User: The target is an ester cyclase from Actinomycetes, and the starting baseline is a minibinder.
Target sequence: MHSLVSALLPTGTDPRSYTAEEQANIETVLRLRSAPFSQRKKYMHPAMVRHRWGFASLADITGMKDGAGYDARTCSDRVDTIEDLIAKGDRVWAVWTMRGTHTGQLFGIPATGRPIEVLETGIWRLQDGLVSEAWFFGDELRLLRQLGVVPDPLVRTAATLGPPVP
Starting binder sequence: MSEEEREEIQKLIDKIFKLIDKLMRLAKGRNSRFARRAMRFLEDLVELVAYIKRNGVPTKATISYLRFMLKVLKKILRKFKKQ

Co-folded model of the target and the binder:
């Protein structure tokens, strides 16, 4: 578990450029992201809607709860580094690098001990001081390469390239 | 990778493509948020599995992942049967 509660803004962000509401929204999103899963409901509007794409949508599509995130169950040493963040009105947008070690089952793959480092992004809309809508996506191809599921795109074998082009 | 592992991966890929094809036909015939989201996932998965097949660098993680995807596809099928 790691904390974004300090309200640290990315390099180059001037908090004075945000309204009081925007600053509060940023803090709510940072607290939501840093909170243990069991404590996240208090930052969420009761009717909150999530928009997830790709494999991050598995829980929404299937009802499966396994392997949907890089939490203590799958990445016990997870650290998120905010790369950039902006707020405007009722929106907060962030991009971060998620780093950790593959220490538990993820996408059916038992712990490999391999390092994980992927860029992720989220967009949050807030209503009445609570997150009411969220969009999330991450670099899932890079994740699968790091887990060993797919080849590194810079490395090819003769079996996959076909005959050389003259 | 062993001959046995290569054969298992080929069987998994064949099953996955067959199930994706079935699920895409089911999703195309429906107009729901679930069906649209399932279609998008299926489109992405077919491309990923085709990439795995074309590149030929499978690992034990590849086998585990493909088995998990079969489990995911079966759960999607069950949800279509409930609609």
């Amino acid at each position: 578990m790691h904390s974004l509660v300090s309200a640290l803004l990315p390099t180059g962000t001037d908090p004075r450029s945000y309204t009081a509401e925007e600053q509060a929204n940023i803090e709510t999103v940072l607290r939501l992201r840093s909170a243990p899963f069991s404590q996240r409901k208090k930052y969420m509007h009761p009717a909150m809607v999530r928009h997830r794409w790709g494999f991050a949508s598995l829980a929404d599509i299937t009802g499966m709860k396994d392997g949907a995130g890089y939490d203590a169950r799958t990445c016990s040493d997870r650290v998120d580094t905010i790369e950039d963040l902006i707020a405007k009105g009722d929106r907060v947008w962030a991009v971060w690098t998620m780093r950790g070690t593959h220490t538990g089952q993820l996408f059916g793959i038992p712990a490999t001990g391999r390092p994980i480092e992927v860029l992720e992004t989220g967009i949050w809309r807030l209503q009445d001081g609570l997150v009411s809508e969220a969009w999330f996506f991450g670099d899932e191809l890079r994740l699968l390469r790091q887990l060993g599921v797919v080849p590194d795109p810079l490395v090819r074998t003769a079996a996959t390239l076909g005959p050389p082009v003259p | 990778m062993s001959e046995e592992e290569r054969e298992e991966i080929q069987k998994l890929i064949d099953k996955i493509f067959k199930l994706i094809d079935k699920l895409m036909r089911l999703a195309k015939g429906r107009n729901s948020r679930f069906a649209r989201r399932a279609m998008r996932f299926l489109e992405d998965l077919v491309e990923l599995v085709a990439y795995i097949k074309r590149n030929g660098v499978p690992t034990k993680a590849t086998i585990s992942y493909l088995r998990f995807m079969l489990k995911v596809l079966k759960k999607i099928l069950r949800k279509f049967k409930k609609q």
Every effect we discuss is computed, not measured: the structures are predicted, and the designs are judged on their modelled interfaces. Could you advise me whether replacing Ser64 to Thr, Tyr65 to Val and Ile76 to Val together weakens or strengthens the predicted grip on the target?

Reply: Weakens it, by a large predicted margin, so the baseline stays. All three residues sit on the binder's third helix. In the baseline, Tyr65 packs against the target's Phe55, Phe107, Ile109, Leu144 and Val149, while Ser64 touches Ile109 and Ile76 touches Ile61. With the replacements, the model finds no placement it trusts, so the new contacts can't be read. A plausible inference is that valine, small and without a ring, fills the greasy site around Tyr65 poorly, but the three changes aren't separated.

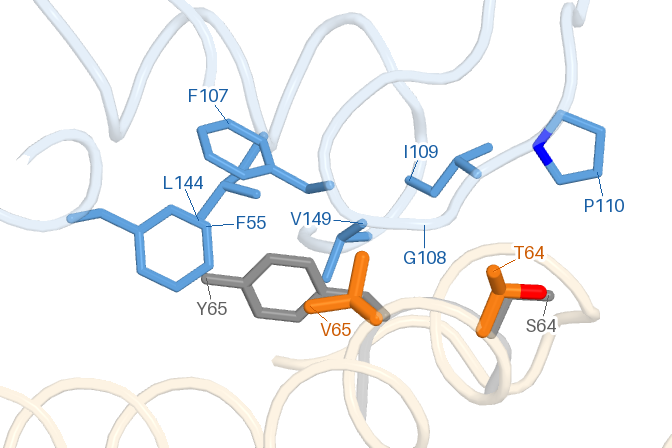
Close-up of Tyr65 to Val and Ser64 to Thr, with old side chains gray, new ones orange, and the target's Phe55, Phe107, Gly108, Ile109, Pro110, Leu144 and Val149 blue. The close-ups each come from a single predicted structure, whose polar contacts are dashed; the text goes by what most predictions agree on, which may be fewer bonds.

User: Are Phe34 to Trp and Ile76 to Val, made together, a gain-of-affinity pair?

Reply: No, predicted affinity is about unchanged, and the baseline stays. Phe34, on the second helix, packs on the target's Ile61. Trp34 keeps that packing, and its side chain adds a hydrogen bond to the backbone of Ile61. Meanwhile the binder's Lys79 loses its own hydrogen bond to that same backbone, and Val76 makes only slight contact with Ile61 and Thr62. One polar link seems to be traded for another, which may be why nothing is gained.

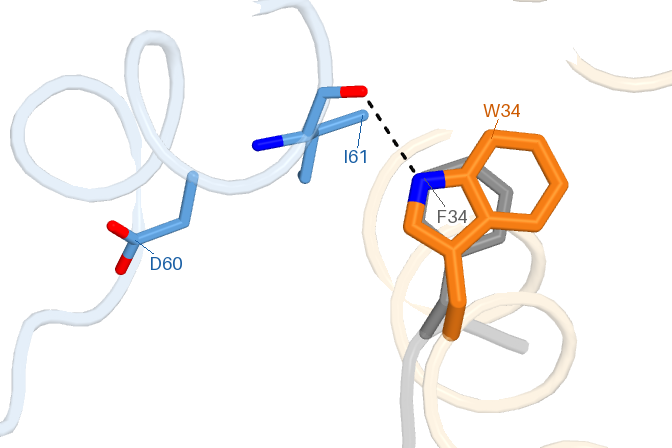
Close-up of Phe34 to Trp beside the target's Asp60 and Ile61.

User: Imagine a version that differs from the baseline only by Tyr51 to Phe and Phe68 to Leu. How does its affinity compare?

Reply: Lower predicted affinity than the baseline, which is kept. Tyr51, on the second helix, packs on the target's Val150. Phe68, on the third, lies against Leu58, Met64, Phe107 and Gly108. The variant's pose isn't confident, so neither new contact can be described. Losing the flat ring at position 68 is a reasonable suspect, since leucine covers less surface, but Tyr51 changes too.

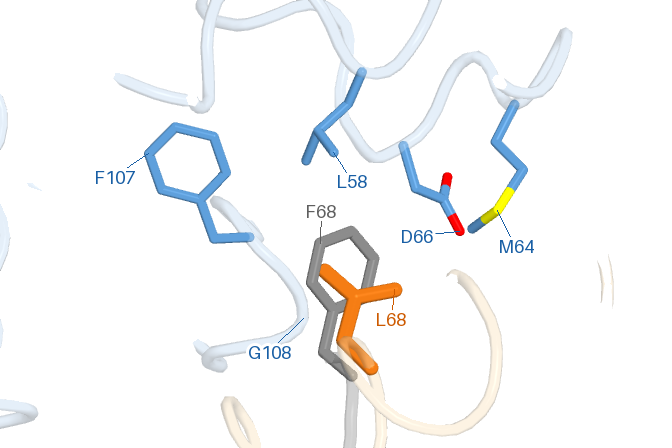
Close-up of Phe68 to Leu beside the target's Leu58, Met64, Asp66, Phe107 and Gly108.

User: Rank Arg40 to Trp with Arg54 to Tyr against the baseline: which is predicted to bind more strongly?

Reply: Neither; they look equivalent in the predictions, and the baseline remains. Both residues are on the second helix. Arg40 packs on the target's Trp53, and Trp40 does the same. Position 54 has no lasting contact with the target either as arginine or as tyrosine. Elsewhere, Phe68 picks up the target's Gly67 while Ser64 lets go of Ile109. With one contact preserved and the other position idle, a flat result is unsurprising.

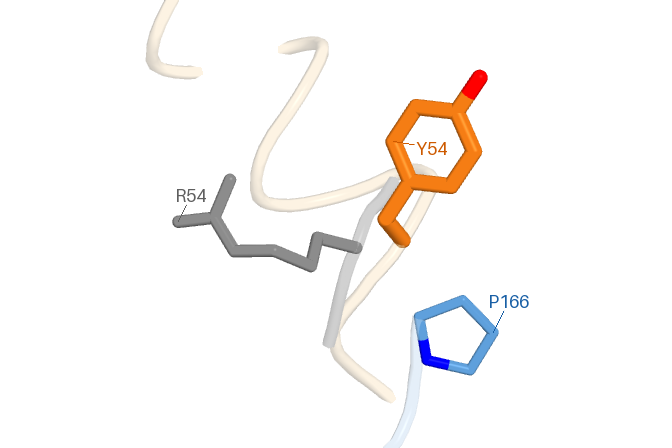
Close-up of Arg54 to Tyr, with the target's Pro166.

User: Could you tell me whether Ala61 to Gly plus Val72 to Ser weakens or strengthens the predicted grip?

Reply: Weakens it, according to the predictions; the baseline stays. Both positions are on the third helix. Ala61 packs on the target's Gly148, whereas Gly61 only grazes Ile109 and Val149. Val72 packs on Leu58 and Met64, and Ser72 keeps only Leu58. Two neighbours partly compensate: Met69 reaches Leu58 and Ile76 reaches Thr62. These shifts are modest and don't clearly explain the drop, nor do they show which replacement matters.

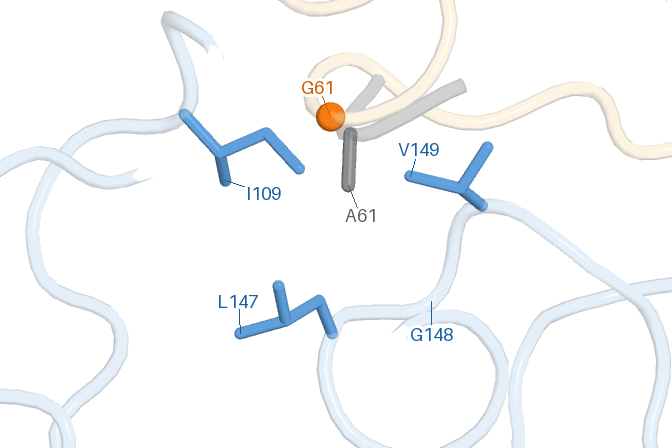
Close-up of Ala61 to Gly beside the target's Ile109, Leu147, Gly148 and Val149.

User: Is the combination Arg33 to Thr, Val57 to Ile and Lys79 to Glu a gain-of-affinity change?

Reply: No, predicted affinity is roughly the same, so the baseline isn't replaced. Position 33, on the second helix, has no steady target contact before or after. Position 57, in the loop between helices, brushes the target's Pro151 either way. Lys79, on the third helix, is the real change: its side chain hydrogen-bonds to the backbone of Ile61 and packs on Thr62, and Glu79 does neither. Phe68 gains contact with the target's Ala68. The inference is that the contacts of Lys79 contribute little to the predicted ranking.

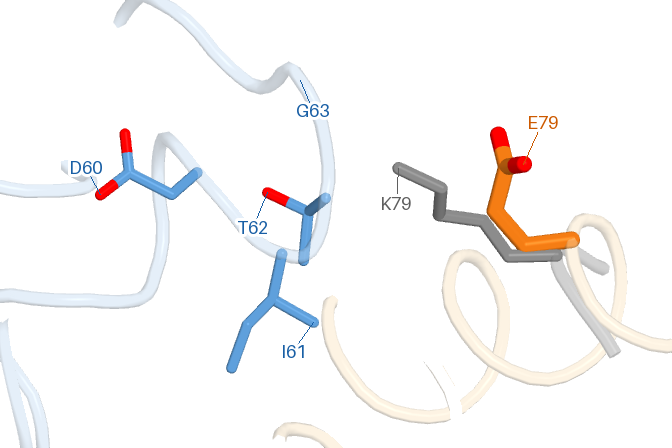
Close-up of Lys79 to Glu beside the target's Asp60, Ile61, Thr62 and Gly63.

User: Imagine the baseline with only Phe34 to His and Asp44 to Met. How would its affinity compare?

Reply: Comparable predicted affinity, and the baseline carries on. Both residues are on the second helix. His34 still packs on the target's Ile61, as Phe34 does. Asp44 barely meets Gly54, while Met44 packs on both Gly54 and Phe55. Methionine's longer, greasier side chain probably accounts for that extra contact, yet the extra contact doesn't raise the ranking.

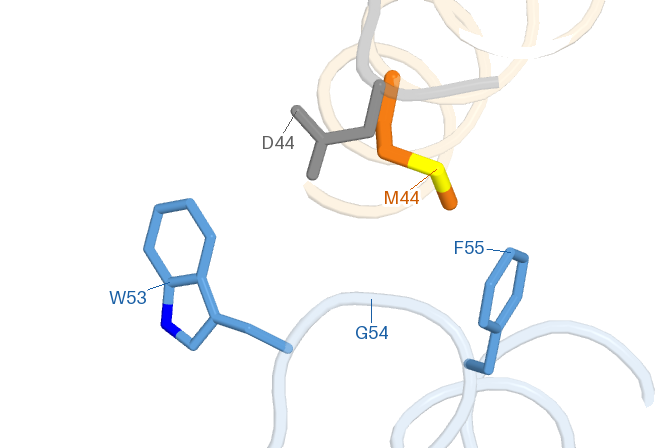
Close-up of Asp44 to Met beside the target's Trp53, Gly54 and Phe55.

User: Rank Asp44 to Gln, Leu48 to Val and Asn55 to Glu, made together, against the baseline: which looks stronger?

Reply: The variant appears stronger in the predictions, and it becomes the new baseline. All three residues are on the second helix. Gln44 packs on the target's Gly54 and Phe55 and hydrogen-bonds to Glu140, where Asp44 had only a faint touch on Gly54. Val48 retains the contacts of Leu48 with Phe55 and Leu144. Asn55 packs on Pro151; Glu55 does too, and adds contact and a salt bridge with Arg156. The new polar and charged pairings plausibly help, though the credit can't be divided among the three.

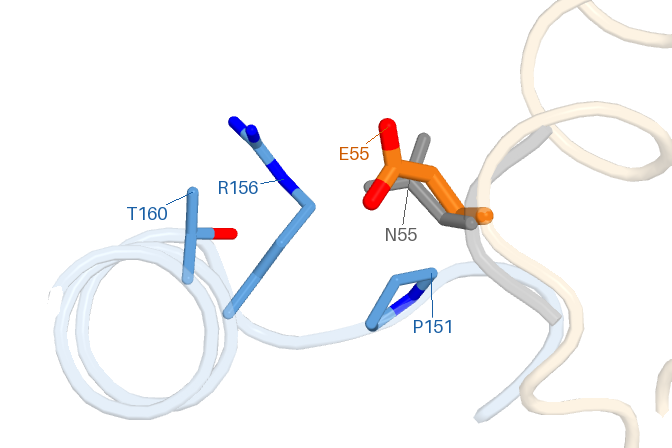
Close-up of Asn55 to Glu beside the target's Pro151, Arg156 and Thr160.

User: From that new baseline, do Glu55 to Asp, Phe68 to Tyr and Lys79 to Arg weaken or strengthen the predicted grip?

Reply: Neither; the modelled grip is essentially unchanged, and the baseline stays. Asp55 keeps the salt bridge with the target's Arg156 but gives up Pro151. Tyr68 holds on to Met64, Phe107 and Gly108, and its side chain adds hydrogen bonds to the backbone of Asp66, Gly67 and Ala68. Arg79 keeps the hydrogen bond of Lys79 to the backbone of Ile61, adds one to Asp60, and packs on Ile61 and Thr62. The contacts don't explain why these additions bring no predicted benefit.

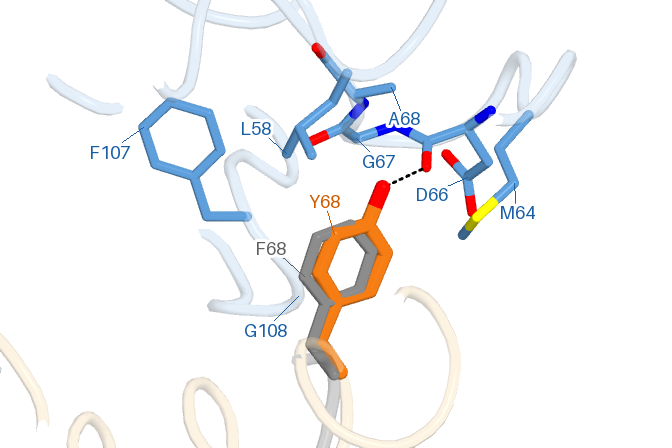
Close-up of Phe68 to Tyr beside the target's Leu58, Met64, Asp66, Gly67, Ala68, Phe107 and Gly108.

User: Is Phe34 to Tyr with Val48 to Ile a gain-of-affinity pair?

Reply: No, the predictions show affinity about level, and the baseline is kept. Tyr34 packs on the target's Ile61 like Phe34, and its side chain also hydrogen-bonds to that residue's backbone. Lys79 loses its hydrogen bond there, much as happens with Trp34. Ile48 keeps the contacts of Val48 with Phe55 and Leu144. The likely reading is a polar contact exchanged rather than added, beside a greasy swap that changes little.

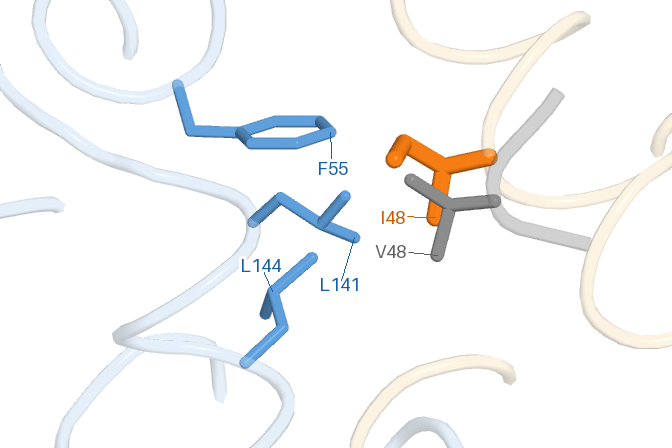
Close-up of Val48 to Ile beside the target's Phe55, Leu141 and Leu144.

User: Imagine the baseline with only Gln44 to His and Ser64 to Ala. Where does its affinity land?

Reply: Close to the baseline, as predicted, so nothing is carried forward. His44 reproduces what Gln44 does: packing on the target's Gly54 and Phe55, and a hydrogen bond to Glu140. Ala64 still packs on Ile109, as Ser64 does. Around them, Tyr65 gains Phe55 and Val48 loses Leu144. Both side chains can hydrogen-bond at position 44, which fits the level result.

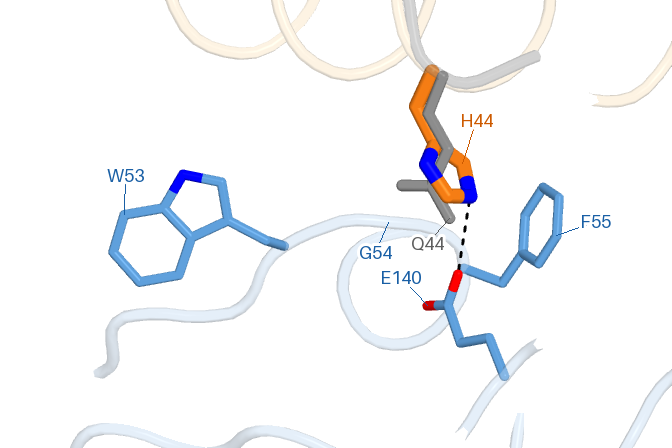
Close-up of Gln44 to His beside the target's Trp53, Gly54, Phe55 and Glu140.

User: Rank Arg40 to Phe plus Val72 to Gly against the baseline: which is predicted to bind more strongly?

Reply: The variant is predicted to be stronger, and it becomes the baseline. Its own new contacts don't say why. Arg40 packs on the target's Trp53, but Phe40 shows no steady contact here. Val72 packs on Leu58 and Met64, and Gly72 just skims them and Thr62. The visible gains are at neighbours: Arg37's side chain hydrogen-bonds to the backbone of Arg52, and Phe68 adds Leu58 and Asp66. Perhaps the smaller residue at 72 lets the helices settle differently, but that is only a guess.

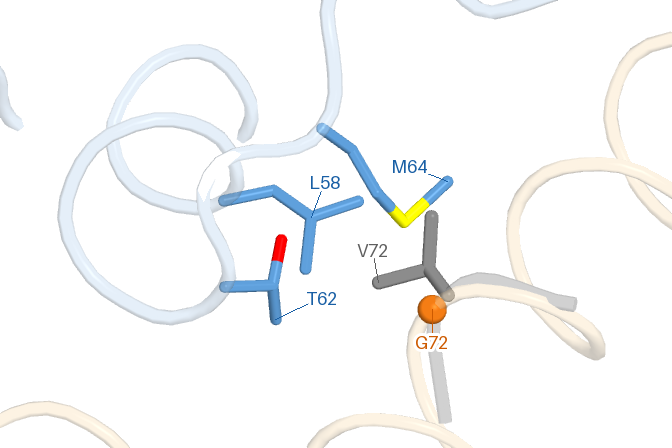
Close-up of Val72 to Gly beside the target's Leu58, Thr62 and Met64.

User: With that as the baseline, do Arg33 to Tyr and Tyr65 to Lys weaken or strengthen the predicted grip?

Reply: They weaken it greatly in the predictions, and the baseline stands. Arg33 only brushes the target's His51. Tyr65 is far more engaged, packing on Phe107, Ile109, Leu144 and Val149. The variant has no trustworthy pose, so its contacts are unknown. The probable reason is that lysine brings a charge and no ring to a greasy site, although Arg33 changes as well.

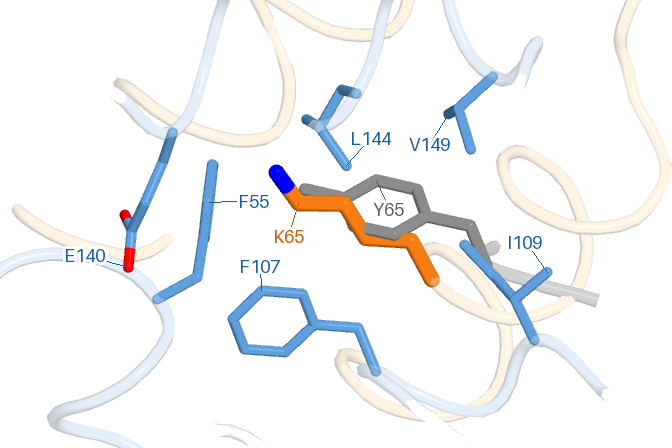
Close-up of Tyr65 to Lys, with the variant laid onto the earlier design's pose, beside the target's Phe55, Phe107, Ile109, Glu140, Leu144 and Val149.

User: Is the trio Ala61 to Ile, Phe68 to Ile and Met69 to Leu a gain-of-affinity change?

Reply: No, it reduces predicted affinity by a large margin; the baseline stays. All three lie on the third helix. Ala61 packs on the target's Val149, Met69 on Phe55 and Phe107, and Phe68 on Leu58, Met64, Asp66, Phe107 and Gly108. The model can't place the variant confidently. As with leucine at 68, the missing ring may be to blame, but the bulkier residue at 61 and the change at 69 can't be ruled out.

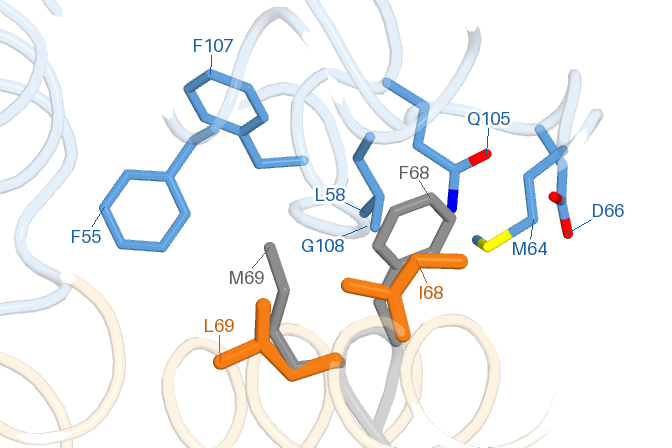
Close-up of Phe68 to Ile and Met69 to Leu beside the target's Phe55, Leu58, Met64, Asp66, Gln105, Phe107 and Gly108.

User: Imagine the baseline with only Arg37 to Tyr and Leu45 to Lys. How does its affinity compare?

Reply: Lower than the baseline, the predictions suggest, so the baseline is retained. Arg37, on the second helix, forms a salt bridge with the target's Asp60, hydrogen-bonds to the backbone of Arg52 and packs on Ile61. Tyr37 keeps Ile61 and finds His51, by packing and a hydrogen bond, but loses Asp60. Lys45 still packs on Phe55, as Leu45 does, and gains a salt bridge with Glu140. The lost charge pairing at 37 is a likely cause, and the new one at 45 doesn't make up for it.

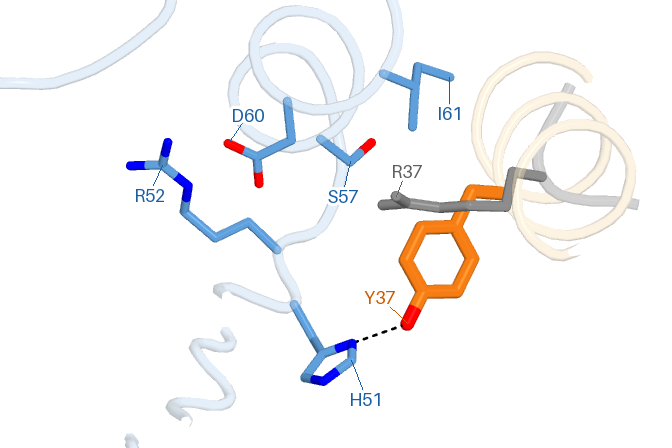
Close-up of Arg37 to Tyr beside the target's His51, Arg52, Ser57, Asp60 and Ile61.

User: Rank Ser64 to Tyr with Tyr65 to Phe against the baseline: which looks stronger?

Reply: The variant does, in the predictions, and it is the new baseline. Ser64 packs on the target's Ile109; Tyr64 covers Ile109 and Pro110. Phe65 keeps all the contacts of Tyr65 with Phe107, Ile109, Leu144 and Val149, and adds Phe55. Nearby, Phe68 gains Gly67 and Met69 gains Leu58. More aromatic surface against a greasy patch is the natural inference, with the credit shared between the two.

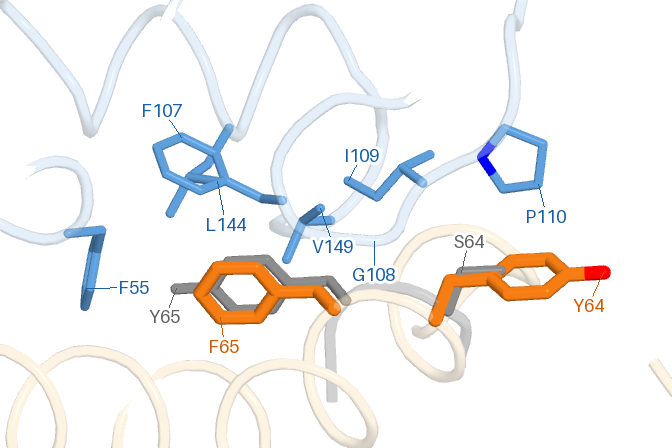
Close-up of Tyr65 to Phe and Ser64 to Tyr beside the target's Phe55, Phe107, Gly108, Ile109, Pro110, Leu144 and Val149.

User: On this baseline, do Arg37 to His, Glu55 to Leu and Lys75 to Asp weaken or strengthen the predicted grip?

Reply: They weaken it, by the model's reckoning, and the baseline stays. His37 keeps the target's Ile61 but loses the salt bridge with Asp60 and the hydrogen bond to the backbone of Arg52. Leu55 still packs on Pro151 but can't pair with Arg156. Asp75, on the third helix, packs on Thr62 and Met64 just as Lys75 does. Two salt bridges vanish at once, which probably explains the fall, though not how much each matters.

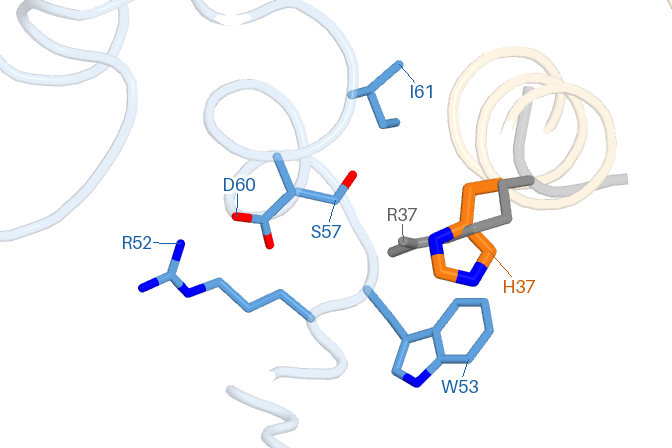
Close-up of Arg37 to His beside the target's Arg52, Trp53, Ser57, Asp60 and Ile61.

User: Is Phe40 to Arg with Ala61 to Pro a gain-of-affinity pair?

Reply: No, predicted affinity is about the same, and the baseline is unchanged. Phe40 now packs on the target's Trp53, and Arg40 does likewise. Ala61 and Pro61 both lightly touch Ile109, Leu147, Gly148 and Val149. Matching contacts fit a matching rank.

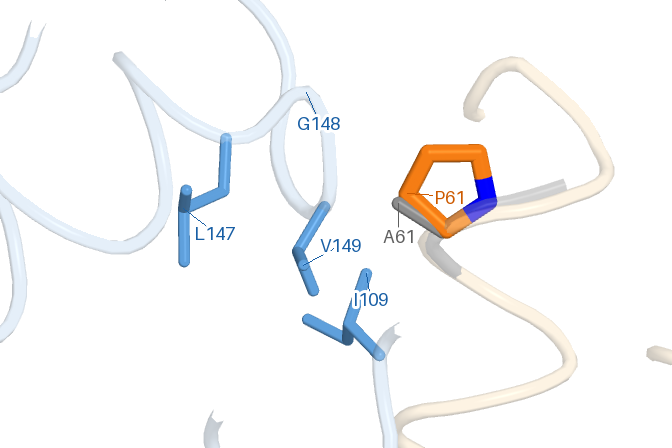
Close-up of Ala61 to Pro beside the target's Ile109, Leu147, Gly148 and Val149.

User: Which design is the overall best, then?

Reply: The baseline carrying Asp44 to Gln, Leu48 to Val, Asn55 to Glu, Arg40 to Phe, Val72 to Gly, Ser64 to Tyr and Tyr65 to Phe. It is predicted to be far better than the start, with a confident modelled interface, but whether it really binds is unknown.
Final binder sequence: MSEEEREEIQKLIDKIFKLIDKLMRLAKGRNSRFARRAMFFLEQLVEVVAYIKREGVPTKATIYFLRFMLKGLKKILRKFKKQ

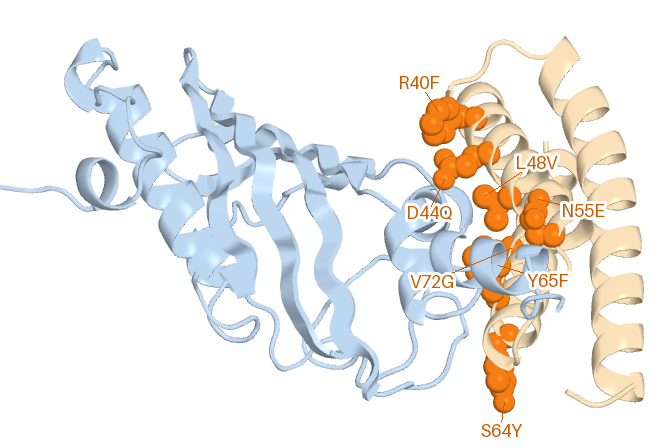
The whole final complex, target pale blue and binder pale orange, with the side chains that differ from the start shown as orange spheres.

User: What does this target want from a binder?

Reply: The predictions favor aromatic residues at the centre of the third helix. Position 65 faces the target's Phe55, Phe107, Ile109, Leu144 and Val149: phenylalanine or tyrosine suits it, while valine and lysine appear only in sharply worse variants. Position 68 seems to want a ring too, since tyrosine holds level and leucine and isoleucine come with losses. Tyrosine at 64 adds cover over Ile109 and Pro110, but it's tested only alongside Phe65.

On the second helix, the predictions favor charges that match the target's. Arg37 pairs with Asp60, and both variants that replace it rank lower. An acid at 55 pairs with Arg156; glutamate and aspartate both serve, and leucine appears in a losing combination. At 44, glutamine or histidine can hydrogen-bond to Glu140, though histidine and methionine bring no predicted gain over their baselines.

Other positions are forgiving. Position 34 accepts phenylalanine, tryptophan, tyrosine or histidine against Ile61; 48 accepts valine or isoleucine; 40 accepts arginine or an aromatic; 79 tolerates even glutamate. Position 72 remains unclear, with glycine in a better variant and serine in a worse one. Position 61 is safest kept as alanine, since glycine and isoleucine appear only in losing combinations, though proline holds level.

What to avoid, on these predictions, is putting a charge or a small, ringless side chain at 65, trading the ring at 68 for a branched aliphatic one, or giving up the salt bridge at 37. Extra contacts alone don't guarantee a better predicted rank.